Side-chain requirements of an antibody Fv directed at a clostridial HPt domain

A helical surface that mixes charged and hydrophobic groups poses a difficult chemical problem. A binder must cover the exposed nonpolar atoms while supplying a partner for each charge that it shields from water. The site examined here, on an HPt domain-containing protein from Clostridia, was of this kind: arginine, lysine, histidine and carboxylate side chains lay among phenylalanines and small residues, on helices and an adjoining loop.

The target sequence was: MFAQDEGFASLGKCLADGDLRNAFDVAHTLKGVAGNLGLTPMFNTISDIVEPLRAGTDKDTAENYKKLLDELEFFKKCI

The starting Fv was: VH: EVQLQQSGAELVKPGASVKLSCKASGYTFTKHYMYWVKQRPGQGPEWIGEIDASDGSTKFNEKFKSKATLTVDKSSSTAYIQLSSLTSEDSAVYYCSSEGFYDDSGQGVDYWGQGTTLTVSS VL: DVVMTQTPKFLLVSAGDRVTITCKASQSVSKAVAWYQQKPGQSPKLLIYYASNRYTGVPDRFTGSGYGTDFTFTISAVQAEDLAVYFCQQQYSSPYTFGGGTKLEIK

The two are predicted to dock like this:
Amino acid sequence: MFAQDEGFASLGKCLADGDLRNAFDVAHTLKGVAGNLGLTPMFNTISDIVEPLRAGTDKDTAENYKKLLDELEFFKKCI
Amino acid sequence: EVQLQQSGAELVKPGASVKLSCKASGYTFTKHYMYWVKQRPGQGPEWIGEIDASDGSTKFNEKFKSKATLTVDKSSSTAYIQLSSLTSEDSAVYYCSSEGFYDDSGQGVDYWGQGTTLTVSS
Amino acid sequence: DVVMTQTPKFLLVSAGDRVTITCKASQSVSKAVAWYQQKPGQSPKLLIYYASNRYTGVPDRFTGSGYGTDFTFTISAVQAEDLAVYFCQQQYSSPYTFGGGTKLEIK
Repeated sequence: MFAQDEGFASLGKCLADGDLRNAFDVAHTLKGVAGNLGLTPMFNTISDIVEPLRAGTDKDTAENYKKLLDELEFFKKCI
Repeated sequence: EVQLQQSGAELVKPGASVKLSCKASGYTFTKHYMYWVKQRPGQGPEWIGEIDASDGSTKFNEKFKSKATLTVDKSSSTAYIQLSSLTSEDSAVYYCSSEGFYDDSGQGVDYWGQGTTLTVSS
Repeated sequence: DVVMTQTPKFLLVSAGDRVTITCKASQSVSKAVAWYQQKPGQSPKLLIYYASNRYTGVPDRFTGSGYGTDFTFTISAVQAEDLAVYFCQQQYSSPYTFGGGTKLEIK
């Protein structure tokens, strides 16, 4: 269920649109889920997306989103 | 109708530990970070650290990293700060604050507890 | 740590006066500065966030401006109820440091 969460696609759209407020809301939700599931690589990458958004910037978020998608693909192969 | 209700004043001896609580109501606890702030008379407030109520992850002012421990209980919507090895320098008012980047309406969030006075006296 | 240098430390003014308080950050904090009011015996209350945005319910006489390192908070016409200590805080990088405060008194 988490791996197929539309939140990953929604985060990408919000970042691409420059909608930092909604990007934060989506990223923070994904962070909470990843943290509670113990998915450490994705938790760390999502955290690196959340922190710039908390500060009102998109610094490095595009690069970290690509990294997150790679980690999601790896997770899907393990389940 | 948002409230952050803090525990009552504490009078403790040097060397002891104390655990202060901050109960949240009127908002979605897990969507926000909880800050803790120390304020002594005649000095500016000091940001102690924060905890993400969604997953328990923390960030600290290095000055307080060995002094303070932050936890949350999501089932009771309560955040805690534990202060260890107390000295007179720890005597202060301690505030919790629920500062998220956005609330449910998309506006900045600023809620503060009423403060808990800690007195460390020999 | 980002040091927030707040001036002045104390103001004694008459009702109706214009008050200006400044904070200078030791390095750029973009627009990530908040201003708080703390009345005697009360917890802090947010007035201004992101340098210039008024928080919900805050009167128009309170304004903020700035970017980078230099930030200004203004009360256009001070009222007796504005007796308080005022603080800036940078919210750009941890630890999220405060200014030393400005005590405002009305004669």

Numbering is sequential along each chain, not by an antibody convention, and binder residues are marked VH or VL. All structures were computer models, and all effects on binding were predicted from them rather than measured.

In the starting model, CDR-H2 supplied most of the polar contacts. VH D52, D55 and S57 converged on target K31, while VH E50 and K59 paired with target R54 and E51, respectively. VH Y33 lay against target H28 and R54, and CDR-H3 reached target R21, F24 and R54. At each step, a script introduced mutations into the best design so far, termed the current lead.

Step 1. Against the starting design, the VH E50->K + VH S57->T variant lost heavily on predicted affinity and gave no reliable model of the complex. VH E50 had formed a salt bridge with target R54, despite lying near target E51, and VH S57 had hydrogen-bonded to target K31. Lysine probably turned the attraction to the arginine into repulsion, although the added methyl of threonine may also have interfered.

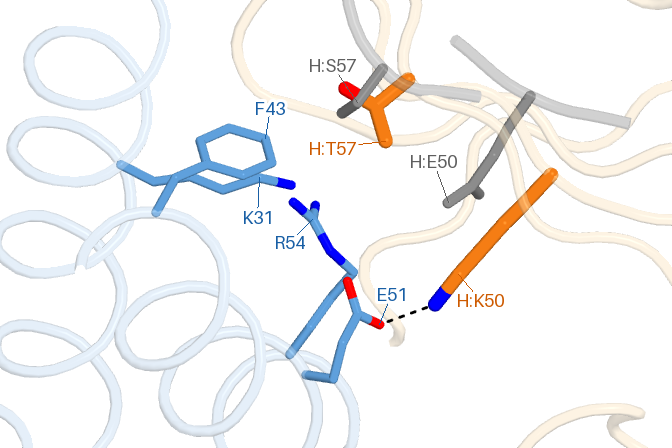
VH E50->K + VH S57->T near target K31, F43, E51 and R54, with old side chains in gray, new ones in orange and target residues in blue. Here and below, any dashes link polar atoms that lie close in one sampled model; the text goes by what most predictions agree on, which may be fewer bonds.

Step 2. With VH S54->I + VL Q91->T, the modelled interaction was reinforced, and both mutations were carried forward. The serine had made a backbone hydrogen bond to target N36, whereas isoleucine packed against target H28 and G32. Glycine leaves a helix surface exposed, so covering it with an aliphatic group plausibly outweighed the accompanying losses of VH D55 from target F43 and VH K74 from target N36. VL position 91 made no persistent contact in either form, and its contribution was not separable.

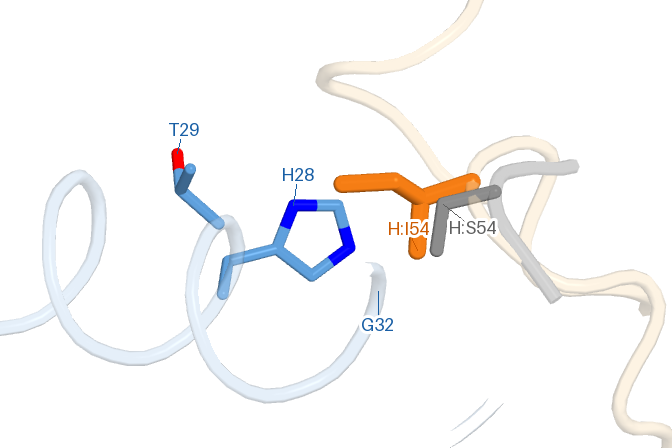
VH S54->I beside target H28, T29 and G32.

Step 3. The pair VH K59->D + VH F101->G was predicted to reduce affinity. VH K59 had bridged to target E51, and VH F101 in CDR-H3 by now rested against target L20, R21, F24, L53 and R54. Neither replacement kept a lasting contact. The loss of the ion pair, of the hydrophobic packing, or of both could account for the result.

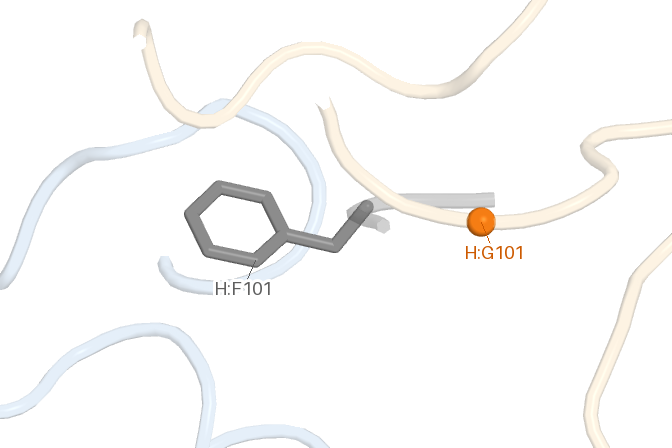
VH F101->G, with the old binder laid onto the new pose and no target residue near enough to draw.

Step 4. In the VH I54->N + VH F101->I variant, predicted recognition was far poorer than in the current lead, and no dependable binding mode emerged. Asparagine put a polar amide where isoleucine had covered target H28 and G32. The new isoleucine in CDR-H3 remained hydrophobic, but its branching close to the backbone may have suited the patch around target F24 poorly.

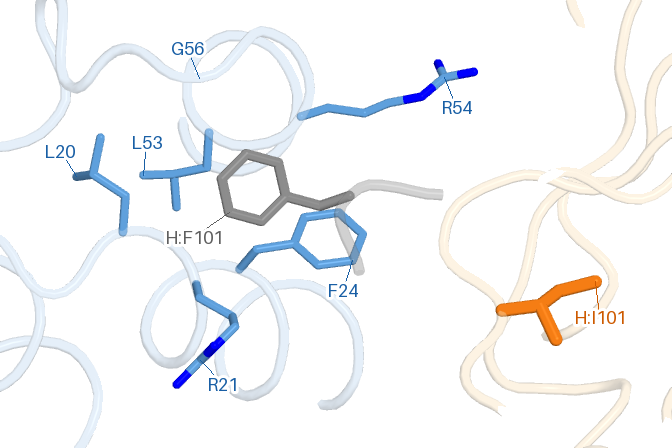
VH F101->I laid onto the earlier pose, with target L20, R21, F24, L53, R54 and G56.

Step 5. The variant VH H32->Y + VH D52->S + VH I54->V + VH G106->D fell far behind in computed affinity and could not be placed with confidence. VH H32 and G106 had only grazed target H28 and R21, respectively, and valine shortened the group covering target G32. The likeliest cost was the loss of VH D52, which had both hydrogen-bonded to target H28 and paired with target K31, something neutral serine could not fully reproduce.

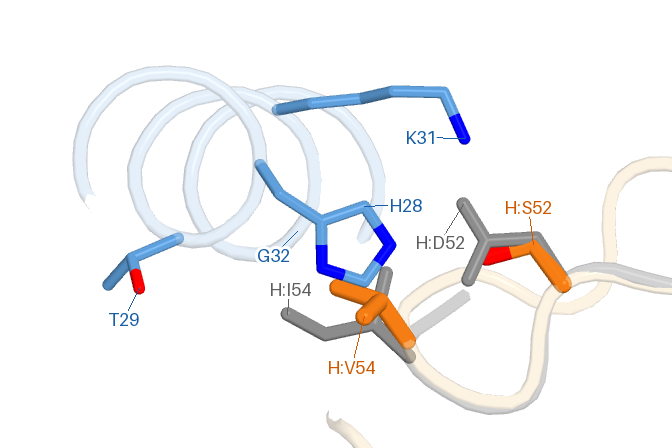
VH D52->S + VH I54->V laid onto the earlier pose, with target H28, T29, K31 and G32.

Step 6. Under VH D52->H + VH I54->Q + VH S57->Q + VH K59->R, the predicted interaction was severely undermined, leaving no credible complex. Two partners of target K31, the aspartate and the serine, gave way to longer, largely neutral groups, and position 54 became polar. Arginine kept the charge opposite target E51 but may have crowded target R54. No single cause could be assigned.

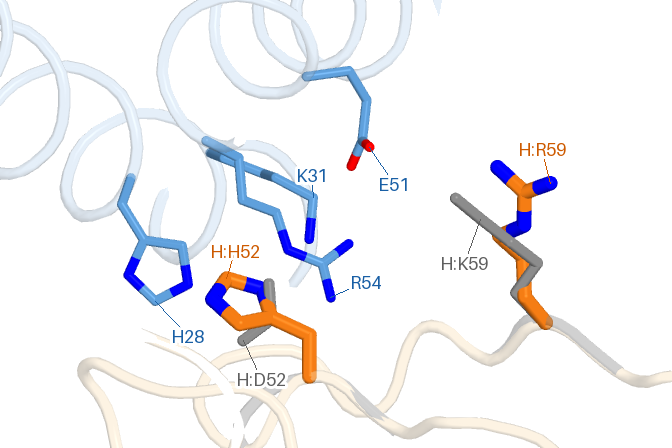
VH K59->R + VH D52->H laid onto the earlier pose, with target H28, K31, E51 and R54.

Step 7. The combination VH I54->T + VH F101->Y was affinity-reducing in the model. Threonine still packed on target H28 and G32, and its backbone hydrogen-bonded to target N36. Tyrosine, however, merely brushed target F24 and D25, where phenylalanine had packed extensively. The added hydroxyl may have been difficult to bury in this patch, though threonine also offered less nonpolar surface than isoleucine.

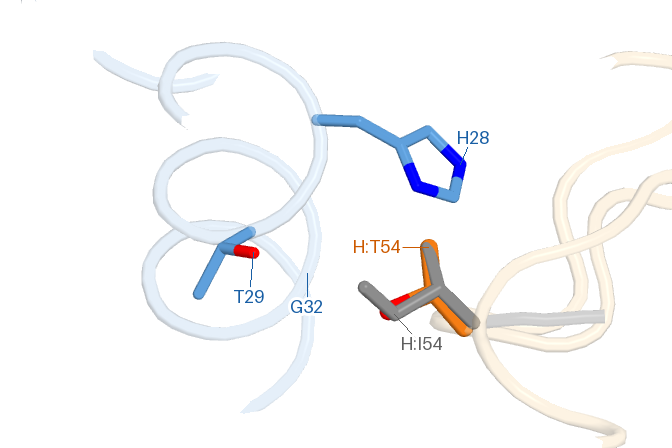
VH I54->T beside target H28, T29 and G32.

Step 8. With VH G56->D + VH F101->L + VH G108->P + VL Y50->F, predicted recognition improved, and the variant became the current lead. VL F50 in CDR-L2 packed against target A55 and G56, where tyrosine had made no sustained contact, and VH I54 gained a backbone hydrogen bond to target N36. None of the three new VH residues touched the target consistently, so the packing of VH F101 was given up. The ring's new seat at the end of a target helix may have compensated, as may a stiffening of CDR-H3 by proline.

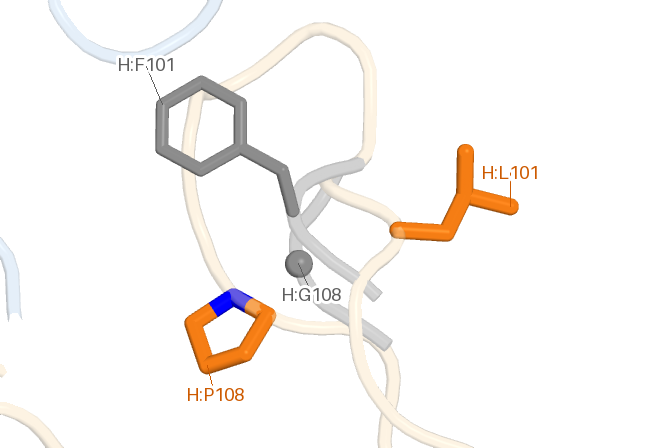
VH F101->L + VH G108->P, with the old binder laid onto the new pose and no target residue within drawing range.

Step 9. Against the current lead, VH Y33->P + VH D55->E + VH E99->D + VH Y102->F lost greatly on predicted affinity, and its position on the target was uncertain. VH Y33 in CDR-H1 had spanned target F24, H28 and R54; proline removed that ring and constrained the backbone, a probable source of damage. The other mutations were conservative, affecting a salt bridge to target K31 (VH D55), packing on target R21 (VH Y102) and a residue without stable contacts (VH E99).

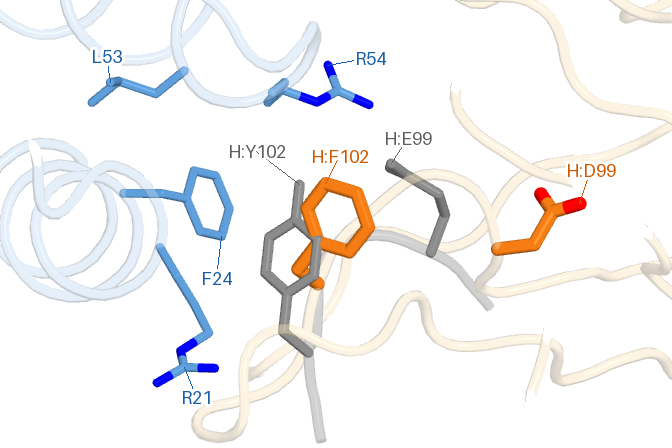
VH Y102->F + VH E99->D laid onto the earlier pose, with target R21, F24, L53 and R54.

Step 10. Owing to VH I54->T + VL F50->Y, the computed interaction was greatly weakened, and no trustworthy pose remained. Each mutation brought a hydroxyl to a nonpolar contact, one at target H28 and G32, the other at target A55 and G56. Both residues had been compatible with a bound model in earlier designs, so the present lead may have depended more on these two contacts after losing VH F101.

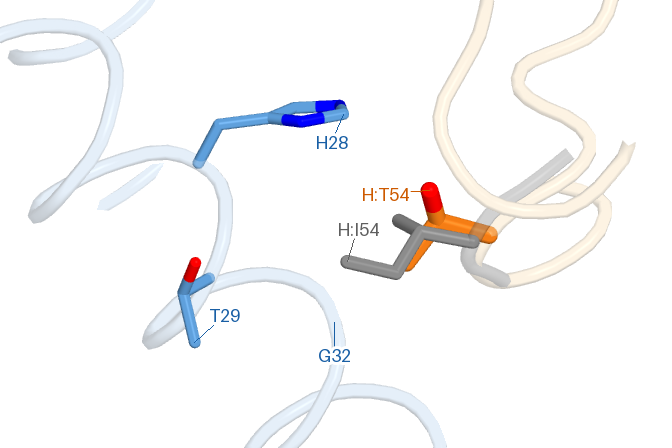
VH I54->T with target H28, T29 and G32.

Step 11. The mutations VH Y33->T + VH I54->H were predicted to be strongly affinity-reducing and yielded no convincing complex. Both original residues had packed against target H28. Threonine was presumably too short to replace a ring that also reached target F24 and R54, while histidine presented a polar ring to target G32.

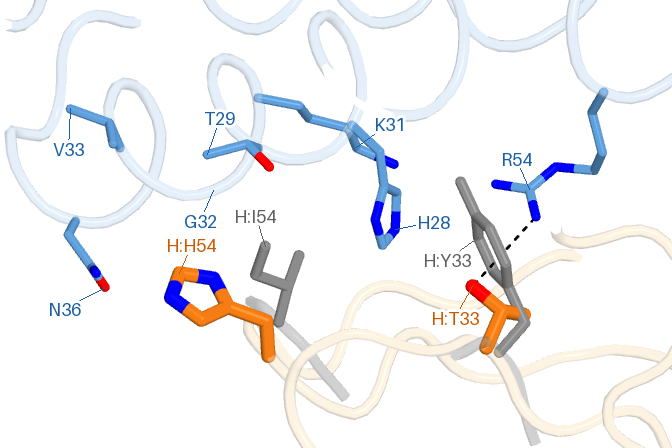
VH Y33->T + VH I54->H with target H28, T29, K31, G32, V33, N36 and R54.

Step 12. In the VH K31->R + VH I54->D variant, modelled recognition was much poorer. The arginine in CDR-H1 formed a salt bridge with target D25, where lysine had only skimmed target H28, and VH D55 regained contact with target F43. The aspartate, however, made only marginal contact with target H28, G32 and N36. A new, probably exposed ion pair apparently did not repay the loss of close nonpolar packing.

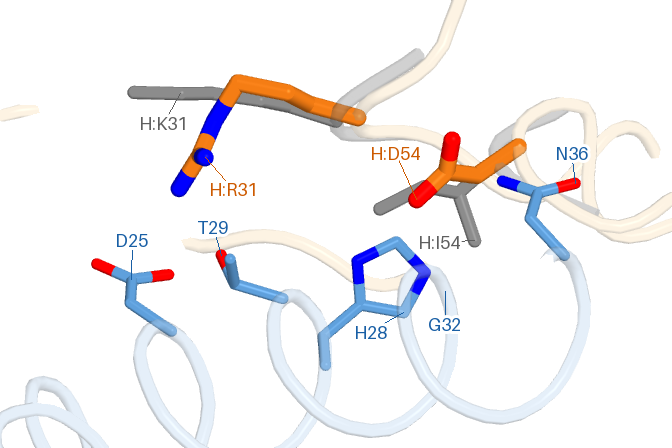
VH I54->D + VH K31->R with target D25, H28, T29, G32 and N36.

Step 13. The VH K31->Q variant surpassed the current lead in predicted affinity and replaced it. Glutamine, like lysine, touched target H28 only lightly, so the contacts did not explain the gain. Removing a positive charge near a basic part of the site may have helped. Here the effect belonged to a single mutation.

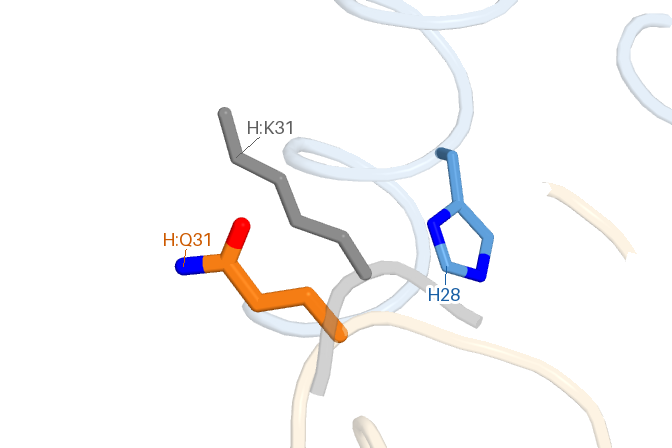
VH K31->Q beside target H28.

Step 14. With VH Y33->K + VH D52->E + VH K59->D + VL F50->G, the predicted interaction was badly undermined, and no pose was reliable. Lysine placed a positive charge where a ring had lain on target R54, and aspartate faced target E51 with a like charge. Glutamate lengthened the partner of target H28 and K31, while glycine removed the ring covering target A55 and G56. Any of these could have contributed.

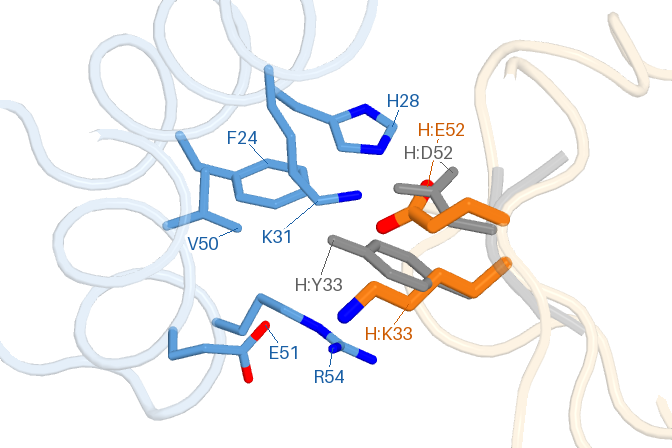
VH Y33->K + VH D52->E laid onto the earlier pose, with target F24, H28, K31, V50, E51 and R54.

Step 15. The set VH Q31->R + VH I54->D + VH Y102->G + VL F50->Y sharply reduced predicted affinity, with no well-defined complex. It reinstated the two residues of step 12, removed the ring that had packed on target R21, and restored a hydroxyl near target A55 and G56. Several packing contacts were probably compromised together.

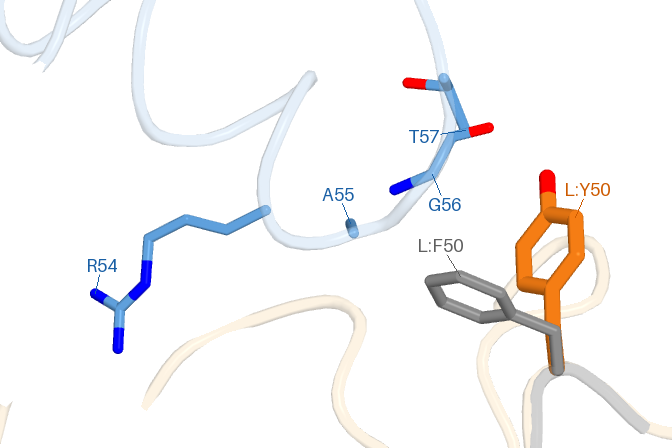
VL F50->Y laid onto the earlier pose, with target R54, A55, G56 and T57.

Step 16. For VH D52->Q + VL Y92->W, computed recognition was far below that of the current lead, and the binding mode was unresolved. Glutamine could still form hydrogen bonds but lacked the charge that had paired with target K31. Since charge-preserving glutamate had also appeared in a losing variant, length may have mattered too. Tryptophan, meanwhile, enlarged a CDR-L3 ring already resting on target A55.

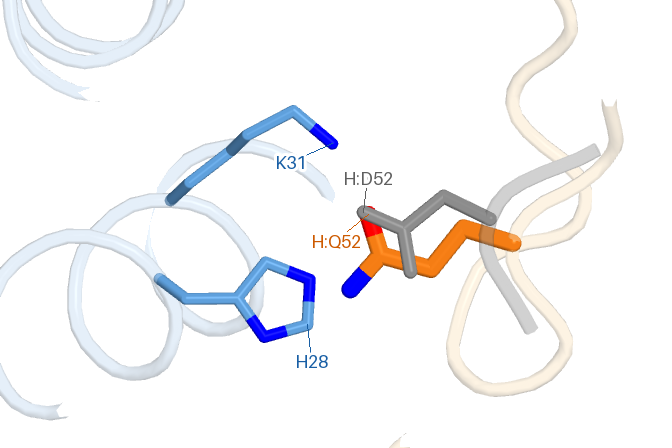
VH D52->Q laid onto the earlier pose, with target H28 and K31.

Step 17. The VH A53->T + VH G100->R variant won on predicted affinity and became the current lead. Neither position contacted the target steadily, before or after. Nevertheless, VH L101 now packed on target F24 and R54, and VH Y33 exchanged its contact with target F24 for a hydrogen bond to target H28. The effect therefore seemed indirect, perhaps an adjustment of loop conformation by one or both mutations.

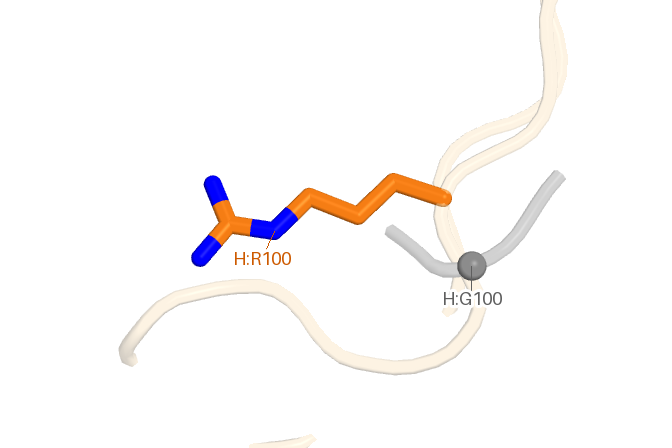
VH G100->R, with no target residue close enough to be drawn.

Step 18. With VH L101->V + VL F50->L, the modelled interaction was weakened. Valine retained the contacts with target F24 and R54, but VL L50 only grazed target A55 and no longer covered target G56. VL K31 and A32 also lost their packing on target G56 and A55, respectively. These changes suggested that the flat ring had helped seat VL, although a cost from the smaller valine was not excluded.

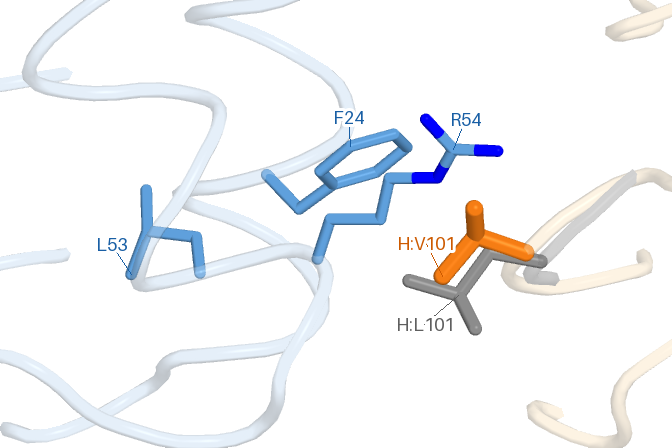
VH L101->V with target F24, L53 and R54.

The lead from step 17 was thus the best design overall, with a confidently modelled interface and far better predicted binding than the start. It carried VH K31->Q + VH A53->T + VH S54->I + VH G56->D + VH G100->R + VH F101->L + VH G108->P + VL Y50->F + VL Q91->T.

Its sequence was: VH: EVQLQQSGAELVKPGASVKLSCKASGYTFTQHYMYWVKQRPGQGPEWIGEIDTIDDSTKFNEKFKSKATLTVDKSSSTAYIQLSSLTSEDSAVYYCSSERLYDDSGQPVDYWGQGTTLTVSS VL: DVVMTQTPKFLLVSAGDRVTITCKASQSVSKAVAWYQQKPGQSPKLLIYFASNRYTGVPDRFTGSGYGTDFTFTISAVQAEDLAVYFCQQTYSSPYTFGGGTKLEIK

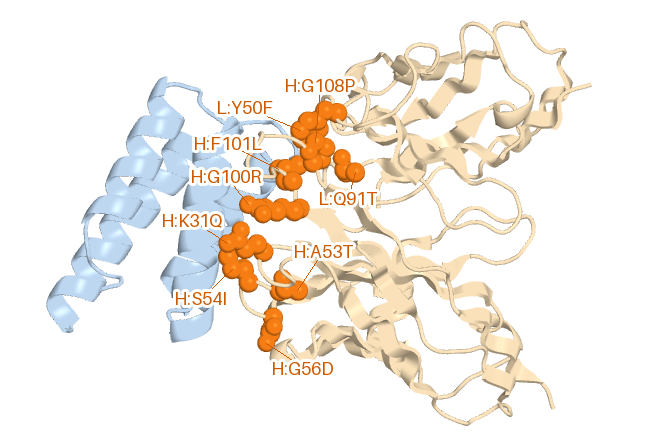
The final complex, with the target in pale blue, the binder in pale orange and side chains differing from the start as orange spheres.

Because most mutations were tested in groups, the preferences of this site remained largely inferences. At the polar core, the predictions favored a short carboxylate at VH 52 for target H28 and K31, supported at the lysine by VH D55 and S57. They also favored complementary charges at VH E50 and K59, opposite target R54 and E51, both of which VL Y96 hydrogen-bonded in the final model.

Around this core, the predictions favored close packing: tyrosine at VH 33 on target H28 and R54, isoleucine at VH 54 over target G32, leucine at VH 101 on target F24 and R54, tyrosine at VH 102 on target R21 and F24, and phenylalanine at VL 50 across target A55 and G56. Neutral glutamine was preferred to lysine at VH 31. The changes to avoid, on this computed evidence, were charge reversal at VH 50 or 59, replacement of VH D52, polar side chains at VH 54, and removal of the ring at VH 33 or VL 50.